Mutating a minibinder against a DUF4489 domain-containing protein

The site on this DUF4489 domain-containing protein is made of strands and loops rich in alanine, valine, isoleucine and leucine, mixed with glycine, serine and threonine. The chemical problem is to cover these nonpolar side chains without burying polar groups, including those of the backbone, that then lack a partner. No binding has been measured, and every structure and effect described here is a computed prediction.

Target sequence, possibly one domain of the protein: MSEIKELICDCDCDRHCDCCCDKSRDCECKLFCKCEKRKNIRPNRTTIKCGTPGSVTLPLATIAGTAYTVATVNVDTRGFENPCIKFEFASNINTTAAIISLNFQVFKQCKGQLTPIPVGPTWVFSRLVAITDSNTFTFFVCDCDICDEECCTYSVVATVAGVATVGVTAINNATLSAIVVDNSSCGC

Starting binder, 92 residues: GNYEIEELQNSDYVAVYRVYDDDNDMIVFVEKLEDSYRVVVIFDKDADKFEGMKNIDEFLDKYAYVEEIFDAESPEEALDKAMDLFEEKLSQ

This is the structural model for those sequences.
């Protein structure tokens, strides 16, 4: 085993960074051991980013097409040769007296982009709730087609796909996390 | 017919009723609009068929036995009007 050394620390709660450093201060520091001899294989880098949990209560007169950003996470892939990101989303959706359909979609916006780009499929939450219901709603998405190494903001957007009857719906504990892996050792 | 009516919810914006007898079991949503009430009548057995559907209009077309706006002075009056329409459709 060549020397492997954890690389300390992508942690910086830089108060001025607006796209790559999450102000949540959920930074993780890692030490990497450096390999002395080149072996045609090097340790894959892995970084974990956790966004701050969000909460959104839909207004009582919510109409179809209305969109809410419920979670975000900032991911910096600079320094990765062939990055691949797994996103995980979890939330609690509390619904009272409603017939509602919500579409959840991950969007990516990197520095200099005007329009967010969808990542992965649309995830559907549809319920008819006569009294009150509480659901844990989760999904994951992978983004492995990253050609440019940069800082990007990933967001989960819940869009009201339809409301047949207005009620109270709250999306609580909405959390988006990212695991970034460098795939350079295995190729694309 | 002679239905038992249970008020499940009543807020500033929506009232929800369970309406049932030996043969029928319905959930009725009465949305309070500015000058009227929008009423949706759905059989209880169909409530879970909406789960996972992206298109509410498709669900309503298939499973909302009544979907209508009524001029009424109260949610209860709107419910009565909706159940009259329900009975008309049921007899067809």
């Amino acid at each position: 085993m060549s020397e492997i050394k954890e690389l300390i620390c992508d942690c910086d709660c830089d108060r001025h960074c607006d796209c790559c450093c999450d102000k949540s201060r959920d930074c993780e520091c890692k030490l990497f051991c450096k390999c002395e001899k080149r072996k045609n294989i090097r340790p894959n880098r892995t970084t974990i980013k956790c966004g701050t949990p969000g909460s959104v209560t839909l207004p009582l007169a919510t109409i179809a097409g209305t969109a809410y950003t419920v979670a975000t996470v900032n991911v910096d892939t600079r320094g990765f040769e062939n990055p691949c990101i797994k996103f995980e989303f979890a939330s609690n959706i509390n619904t009272t007296a409603a017939i509602i359909s919500l579409n959840f979609q991950v969007f990516k916006q990197c520095k200099g982009q005007l329009t967010p780009i969808p990542v992965g499929p649309t995830w559907v939450f549809s319920r008819l709730v006569a009294i009150t219901d509480s659901n844990t709603f989760t999904f994951f998405v992978c983004d492995c087609d990253i050609c440019d190494e940069e800082c990007c903001t990933y967001s989960v957007v819940a869009t009201v796909a339809g409301v047949a009857t207005v009620g109270v719906t709250a999306i609580n504990n909405a959390t988006l996390s990212a695991i970034v892996v460098d795939n350079s050792s295995c190729g694309c | 017919g002679n239905y038992e009516i249970e008020e499940l919810q009543n807020s500033d914006y929506v009232a929800v009723y369970r309406v049932y007898d030996d043969d029928n079991d319905m959930i009725v949503f009465v949305e309070k609009l500015e000058d009227s009430y929008r009423v949706v009548v759905i059989f209880d057995k169909d409530a879970d068929k909406f789960e996972g559907m992206k298109n509410i209009d498709e669900f309503l077309d298939k499973y909302a036995y009544v979907e209508e706006i009524f001029d009424a002075e109260s949610p209860e009056e709107a419910l009565d009007k909706a159940m009259d329409l329900f009975e008309e459709k049921l007899s067809q």

All mutations are in the binder. Each variant is made from and compared with the parent, the best design up to that point.

1. What E31R/I42M does, in the prediction, is sharply reduce binding. In the parent's sheet, Glu31 grazes the target loop from Ala164 to Val166, and Ile42 rests on target Leu128. The variant has no reliable binding mode, so the charge reversal cannot be separated from the loss of a branched side chain.

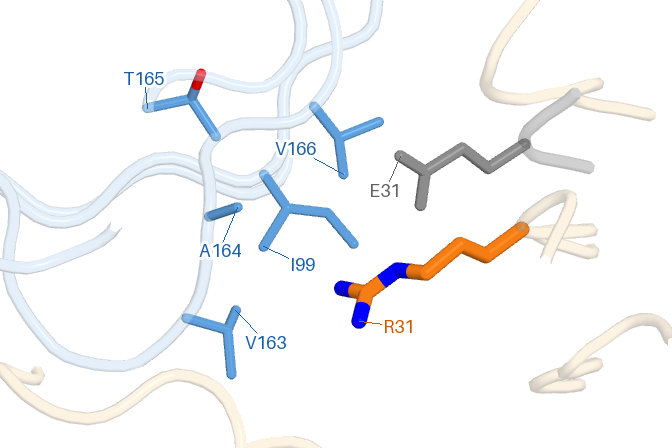
E31R near target Ala164, Thr165 and Val166, with the old side chain gray, the new one orange and target residues blue. In every panel, a dashed line is a polar contact in that particular model; the text goes by what most predictions agree on, which may be fewer bonds.

2. With R38Y/I56T, predicted binding suffers badly. Binder Arg38 only brushes target Ala164 and Thr165, whereas Ile56, on the second helix, lies against target Ile99 and Gly162 to Ala164. Threonine would cover less of that patch, but no dependable complex emerges to confirm this as the cause.

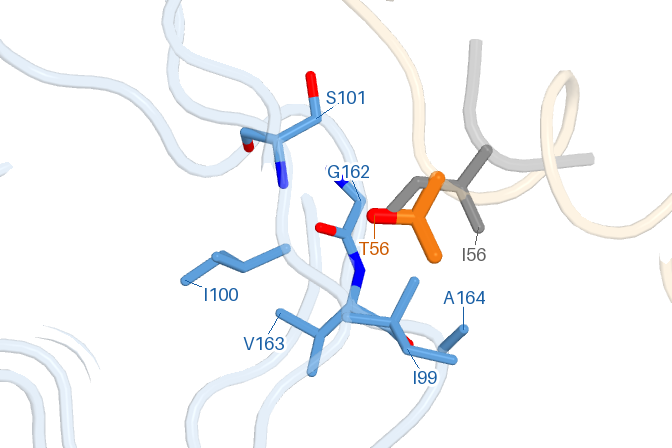
Overlay of I56T near target Ile99, Val163 and Ala164.

3. Due to E51Y/I56M, the modelled interaction is severely undermined. Binder Glu51 lies against target Arg127, and tyrosine removes a potentially favorable charge there. Methionine keeps position 56 nonpolar but changes its shape, so either mutation could be responsible.

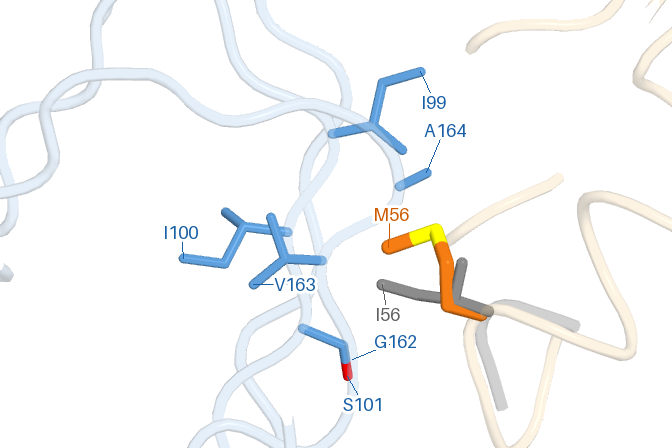
Overlay of I56M near target Ile99 and Gly162 to Ala164.

4. One would expect the R38E/F50Y variant to bind far more weakly than the parent. Phe50, on the binder's first helix, spans target Ile99 to Ser101, Ser126 and Arg127. An added hydroxyl may be hard to accommodate there, although the charge reversal at position 38 is an equally open explanation.

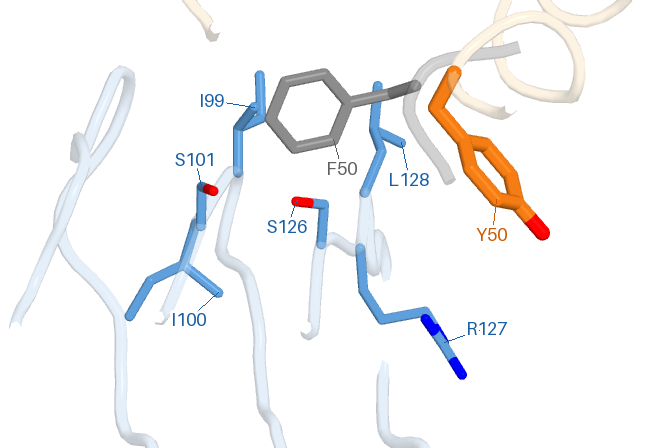
Overlay of F50Y near target Ile99, Ser126 and Arg127.

5. With Q9R/R38E in place, binding is expected to fall steeply. Gln9, on the binder's first strand, sits against target Ala97 and Ile131, which offer arginine no countercharge. R38E recurs from the previous variant but is never tested alone.

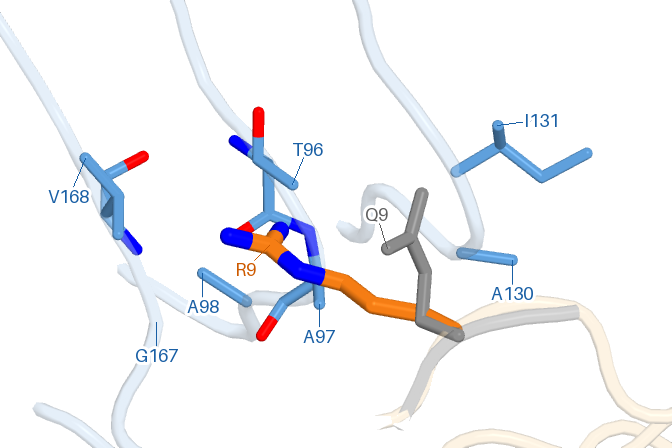
Overlay of Q9R near target Ala97 and Ile131.

6. What F29L/F50N does is greatly weaken predicted binding. Phe29, on the binder's third strand, covers target Ala97 to Ile99, Leu128, Val129 and Thr165. Removing this ring and that of Phe50 together probably sacrifices much of the nonpolar contact. The starting design is still the parent.

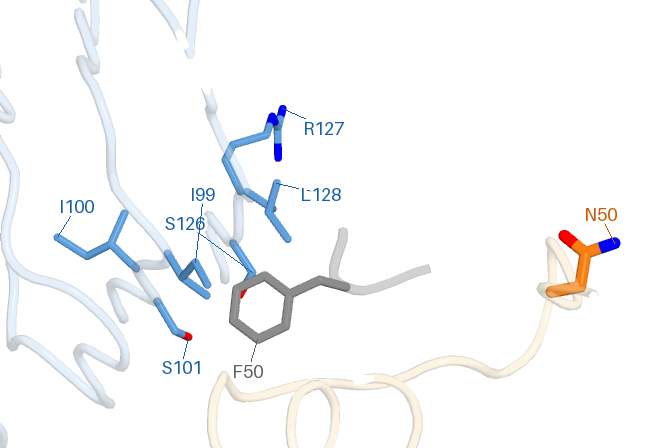
Overlay of F50N near target Ile99, Ser126 and Arg127.

7. With V16S/E31Q, predicted binding improves. Binder Val16 rested on target Ala97 and Ala130; serine stays against Ala130 and hydrogen-bonds to its backbone. Where Glu31 only skimmed the loop, Gln31 meets target Leu60 and bonds to the backbone of Gly167.

Binder Gln9 also gains a hydrogen bond to target Thr132, while Ile42 leaves target Leu128. Neutral polar groups appear to suit the backbone here, though neither mutation can claim the gain alone. Both carry forward.

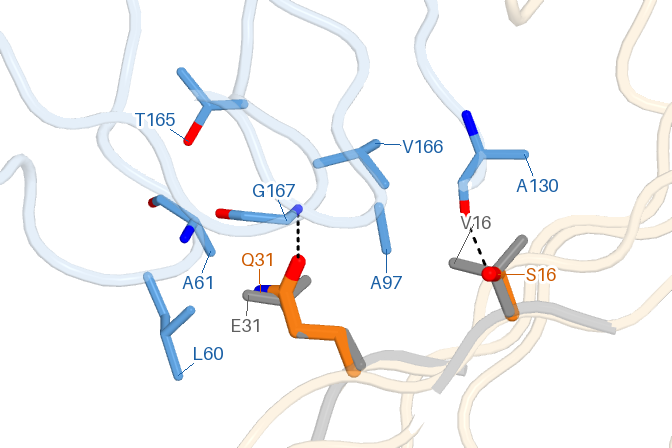
Overlay of V16S/E31Q near target Leu60, Ala130 and Gly167.

8. Due to S16V/K54Y, the computed interaction is greatly weakened. Restoring valine removes the hydroxyl that bonds to target Ala130. Binder Lys54 bonds to target Ser101 through its own backbone, which tyrosine could also do, so any harm there would presumably come from bulk or lost charge.

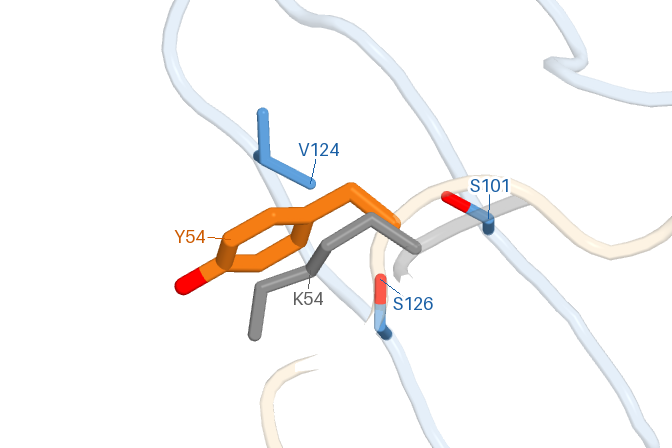
K54Y near target Ser101, Val124 and Ser126.

9. One would expect Y13L/D57F to bind much less tightly than the parent. Binder Tyr13 leans on target Leu60, while Asp57 contacts target Gly162 and Val163 and bonds to the latter's backbone. A phenylalanine side chain cannot make that bond and may crowd the loop, but the variant's placement is too uncertain to tell.

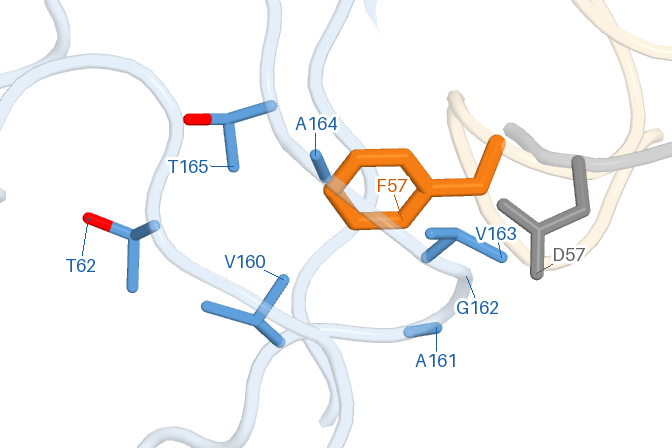
Overlay of D57F near target Gly162 and Val163.

10. Once I27L/I56K is introduced, binding is expected to increase. Binder Leu27 settles onto target Ala130, which isoleucine hardly reached. In the parent, Ile56 touches target Ile99 to Ser101 and Thr165; lysine instead lies along Ser101 and Ser126, a polar surface that plausibly suits it.

Binder Gln31 gains packing on target Val166 and Gly167, while Tyr13 leaves target Leu60 and Lys54 loses its backbone bond. Both mutations are kept, so isoleucine at 56 is not essential, whatever variants 2 and 3 suggested.

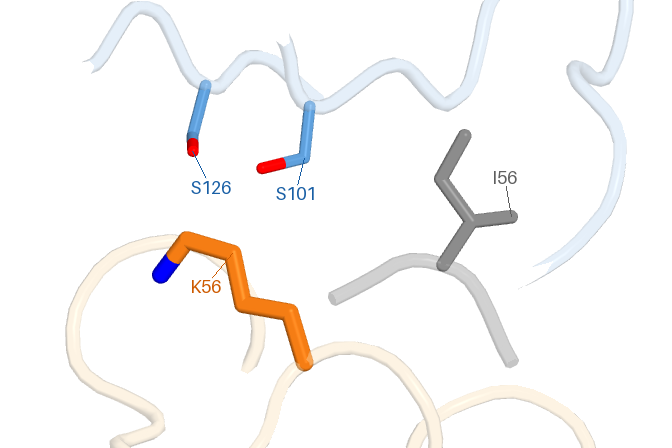
Overlay of I56K near target Ser101 and Ser126.

11. What F29Y/F50M does, as modelled, is cut binding drastically. Binder Phe29 now lies among target Ala97, Ile99, Leu128, Ala130 and Val166, nonpolar surroundings for a tyrosine hydroxyl. Methionine also gives up the flat ring that Phe50 lays across target Ile99, Ile100 and Ser126 to Leu128. Either could explain the lack of a credible complex.

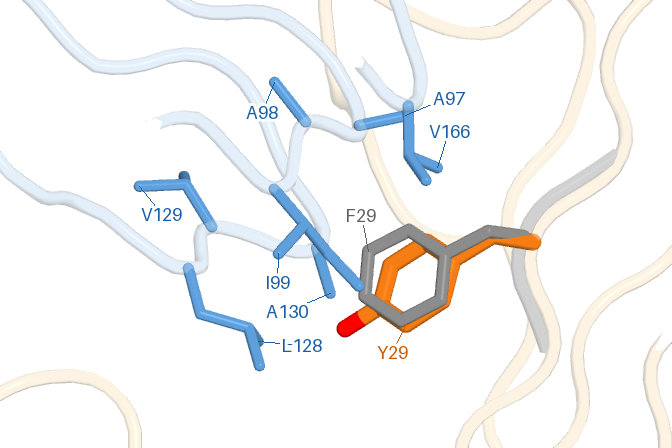
Overlay of F29Y near target Ala97, Ile99 and Val166.

12. With D57S/D61E, computed binding improves. Binder Asp57, by now touching only target Gly162, gives way to a serine against Ala161. Glu61 just reaches target Val163, whereas aspartate had no steady contact.

Binder Leu60 gains target Ile99, while Phe29 loses target Leu128 and Phe50 loses Ile99 and Ile100. The second helix may sit better, but these mixed shifts do not clearly explain the gain. This variant becomes the parent.

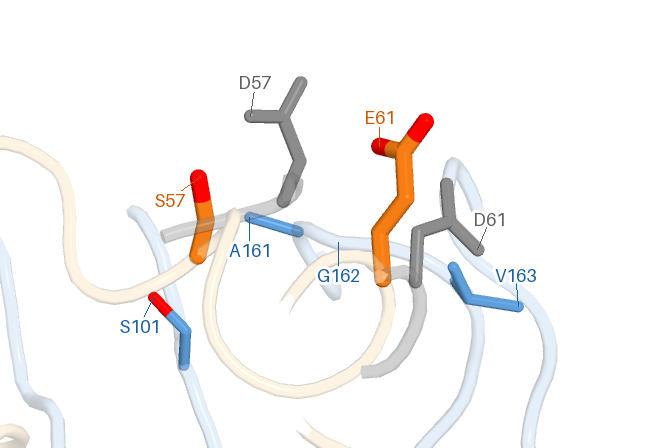
Overlay of D57S/D61E near target Ala161, Gly162 and Val163.

13. Due to L60Q/E61F, the predicted interaction is heavily impaired. Binder Leu60 bridges target Ile99 and Val166, and glutamine would put a polar amide between them. That seems the likelier cause, although a bulky ring near target Val163 may contribute.

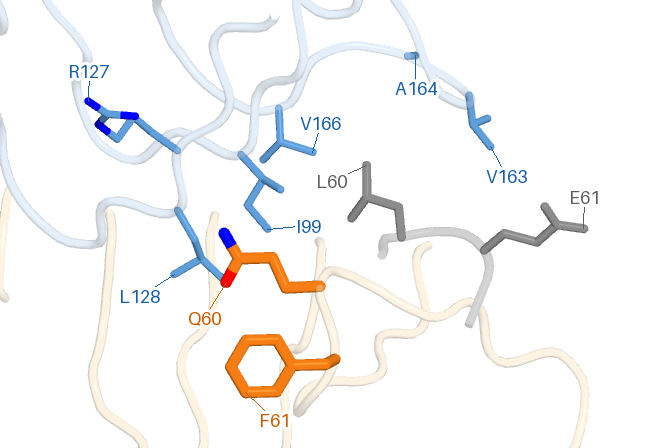
Overlay of L60Q/E61F near target Ile99, Val163 and Val166.

14. One would expect Q9D/F29M to bind far more weakly. Binder Gln9 now lies on target Thr96 and Ala97 and bonds to the backbone of Ile131, which the shorter, charged aspartate may be unable to match. Methionine meanwhile replaces the ring at 29 with a flexible chain, and no trustworthy structure results.

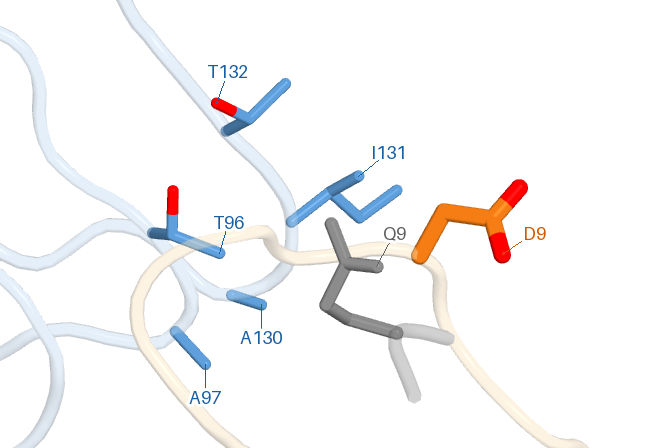
Overlay of Q9D near target Thr96, Ala97 and Ile131.

15. With V14R/Q31T in place, binding is expected to drop markedly. Binder Val14 fits against target Ala97, Gly167 and Val168, probably a poor setting for a large cation. Threonine may also be too short to keep Gln31's bond to the target Gly167 backbone.

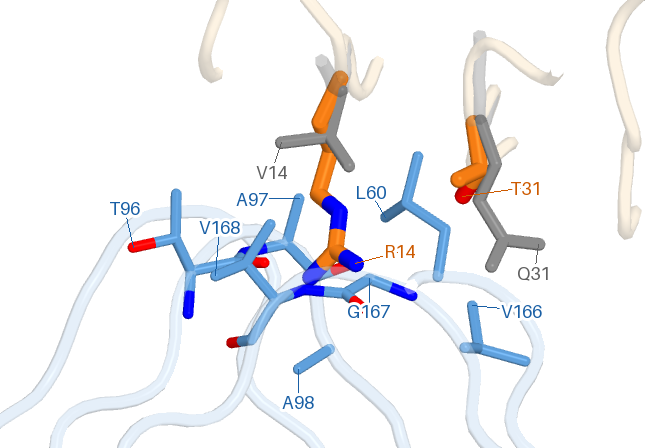
Overlay of V14R/Q31T near target Ala97, Gly167 and Val168.

16. What S16V/F29I does is lower predicted binding by a wide margin. Valine again forfeits the bond to target Ala130, and isoleucine is unlikely to cover target Ala97, Ile99 and Val166 as the ring does. The starting design accommodates Val16, however, so valine alone need not prevent docking.

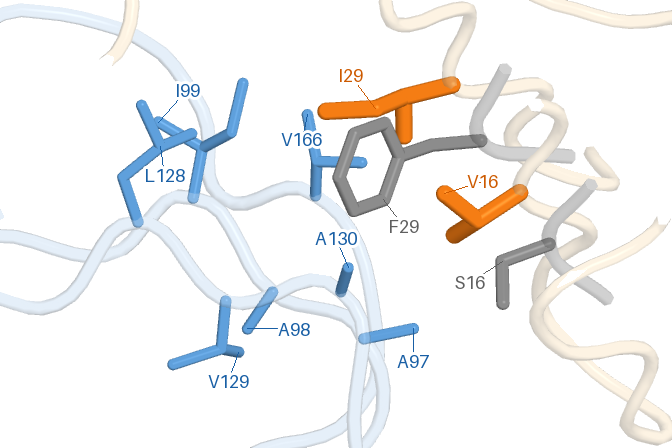
S16V/F29I near target Ala97, Ile99 and Ala130.

17. With V14A/R38K, modelled binding suffers greatly, although the binder still finds a defined position. Binder Ala14 keeps target Gly167 but loses Ala97 and Val168. Binder Arg38 rested on target Ala61 and bonded to the Thr165 backbone; lysine loses both and bonds to the Ala164 backbone instead.

Binder Leu60 also leaves target Val166. New contacts from binder Tyr13 and Phe29 apparently do not compensate.

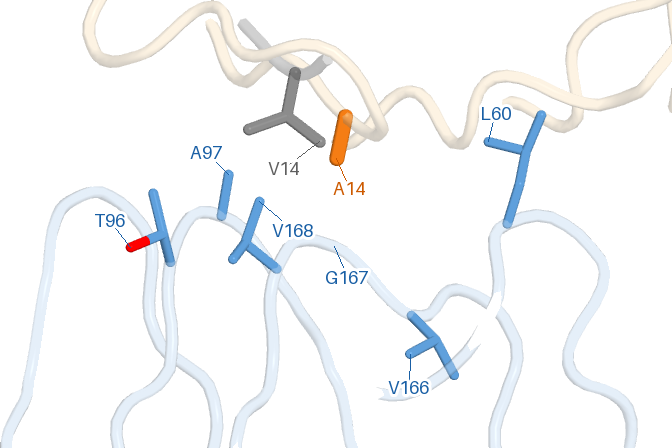
V14A near target Ala97, Gly167 and Val168.

18. Due to I42K/F50W, the predicted interaction is strongly undermined. Binder Ile42 only grazes target Ile99, but lysine could bring charge into that nonpolar region. Tryptophan may be too large for the place Phe50 occupies on target Ser126 to Leu128. No convincing complex forms to distinguish the two.

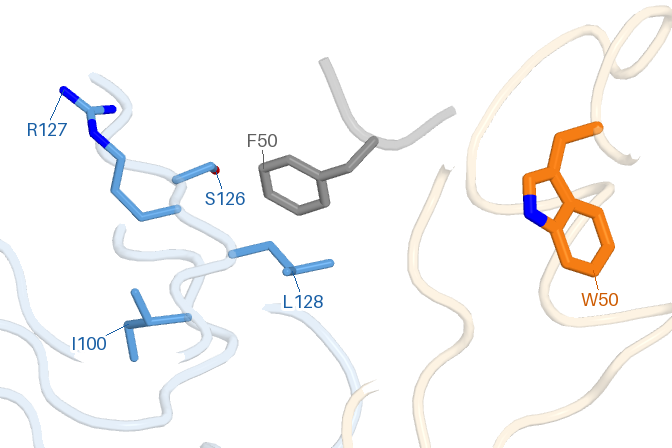
Overlay of F50W near target Ser126, Arg127 and Leu128.

The best design is variant 12, carrying V16S/I27L/E31Q/I56K/D57S/D61E. Its interface is modelled with confidence, and it is predicted to bind far better than the start.

Final binder: GNYEIEELQNSDYVASYRVYDDDNDMLVFVQKLEDSYRVVVIFDKDADKFEGMKNKSEFLEKYAYVEEIFDAESPEEALDKAMDLFEEKLSQ

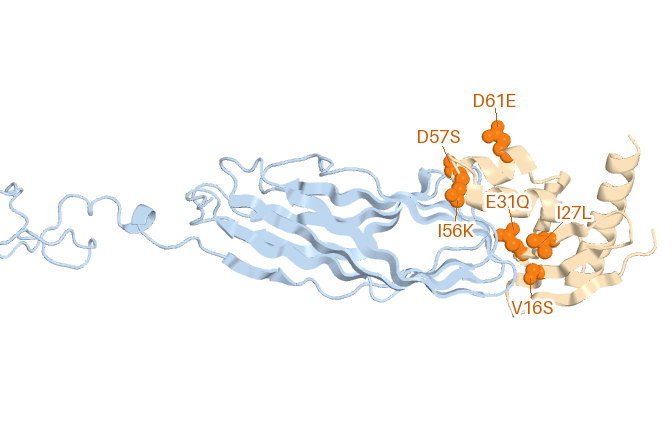
The final complex, with the target pale blue, the binder pale orange and side chains that differ from the start as orange spheres.

The predictions favor a nonpolar center on the binder: Phe29 over target Ala97, Ile99, Ala130 and Val166; Phe50 along Ser126 to Leu128; Phe59 and Leu60 on Ile99; and Val14 against Ala97 and Val168. Around it, they favor side chains that hydrogen-bond to the target's backbone, with Gln9 reaching Ile131, Ser16 reaching Ala130, Gln31 reaching Gly167 and Arg38 reaching Thr165. On the second helix, the favored design places Lys56 by target Ser126 and a small Ser57 by Ala161.

They disfavor replacing Phe29 or Phe50, even with another aromatic, as well as putting polar groups in the center, resizing Val14 or exchanging the backbone-bonding residues. Because every variant changes two positions, these preferences are inferences from pairs of mutations.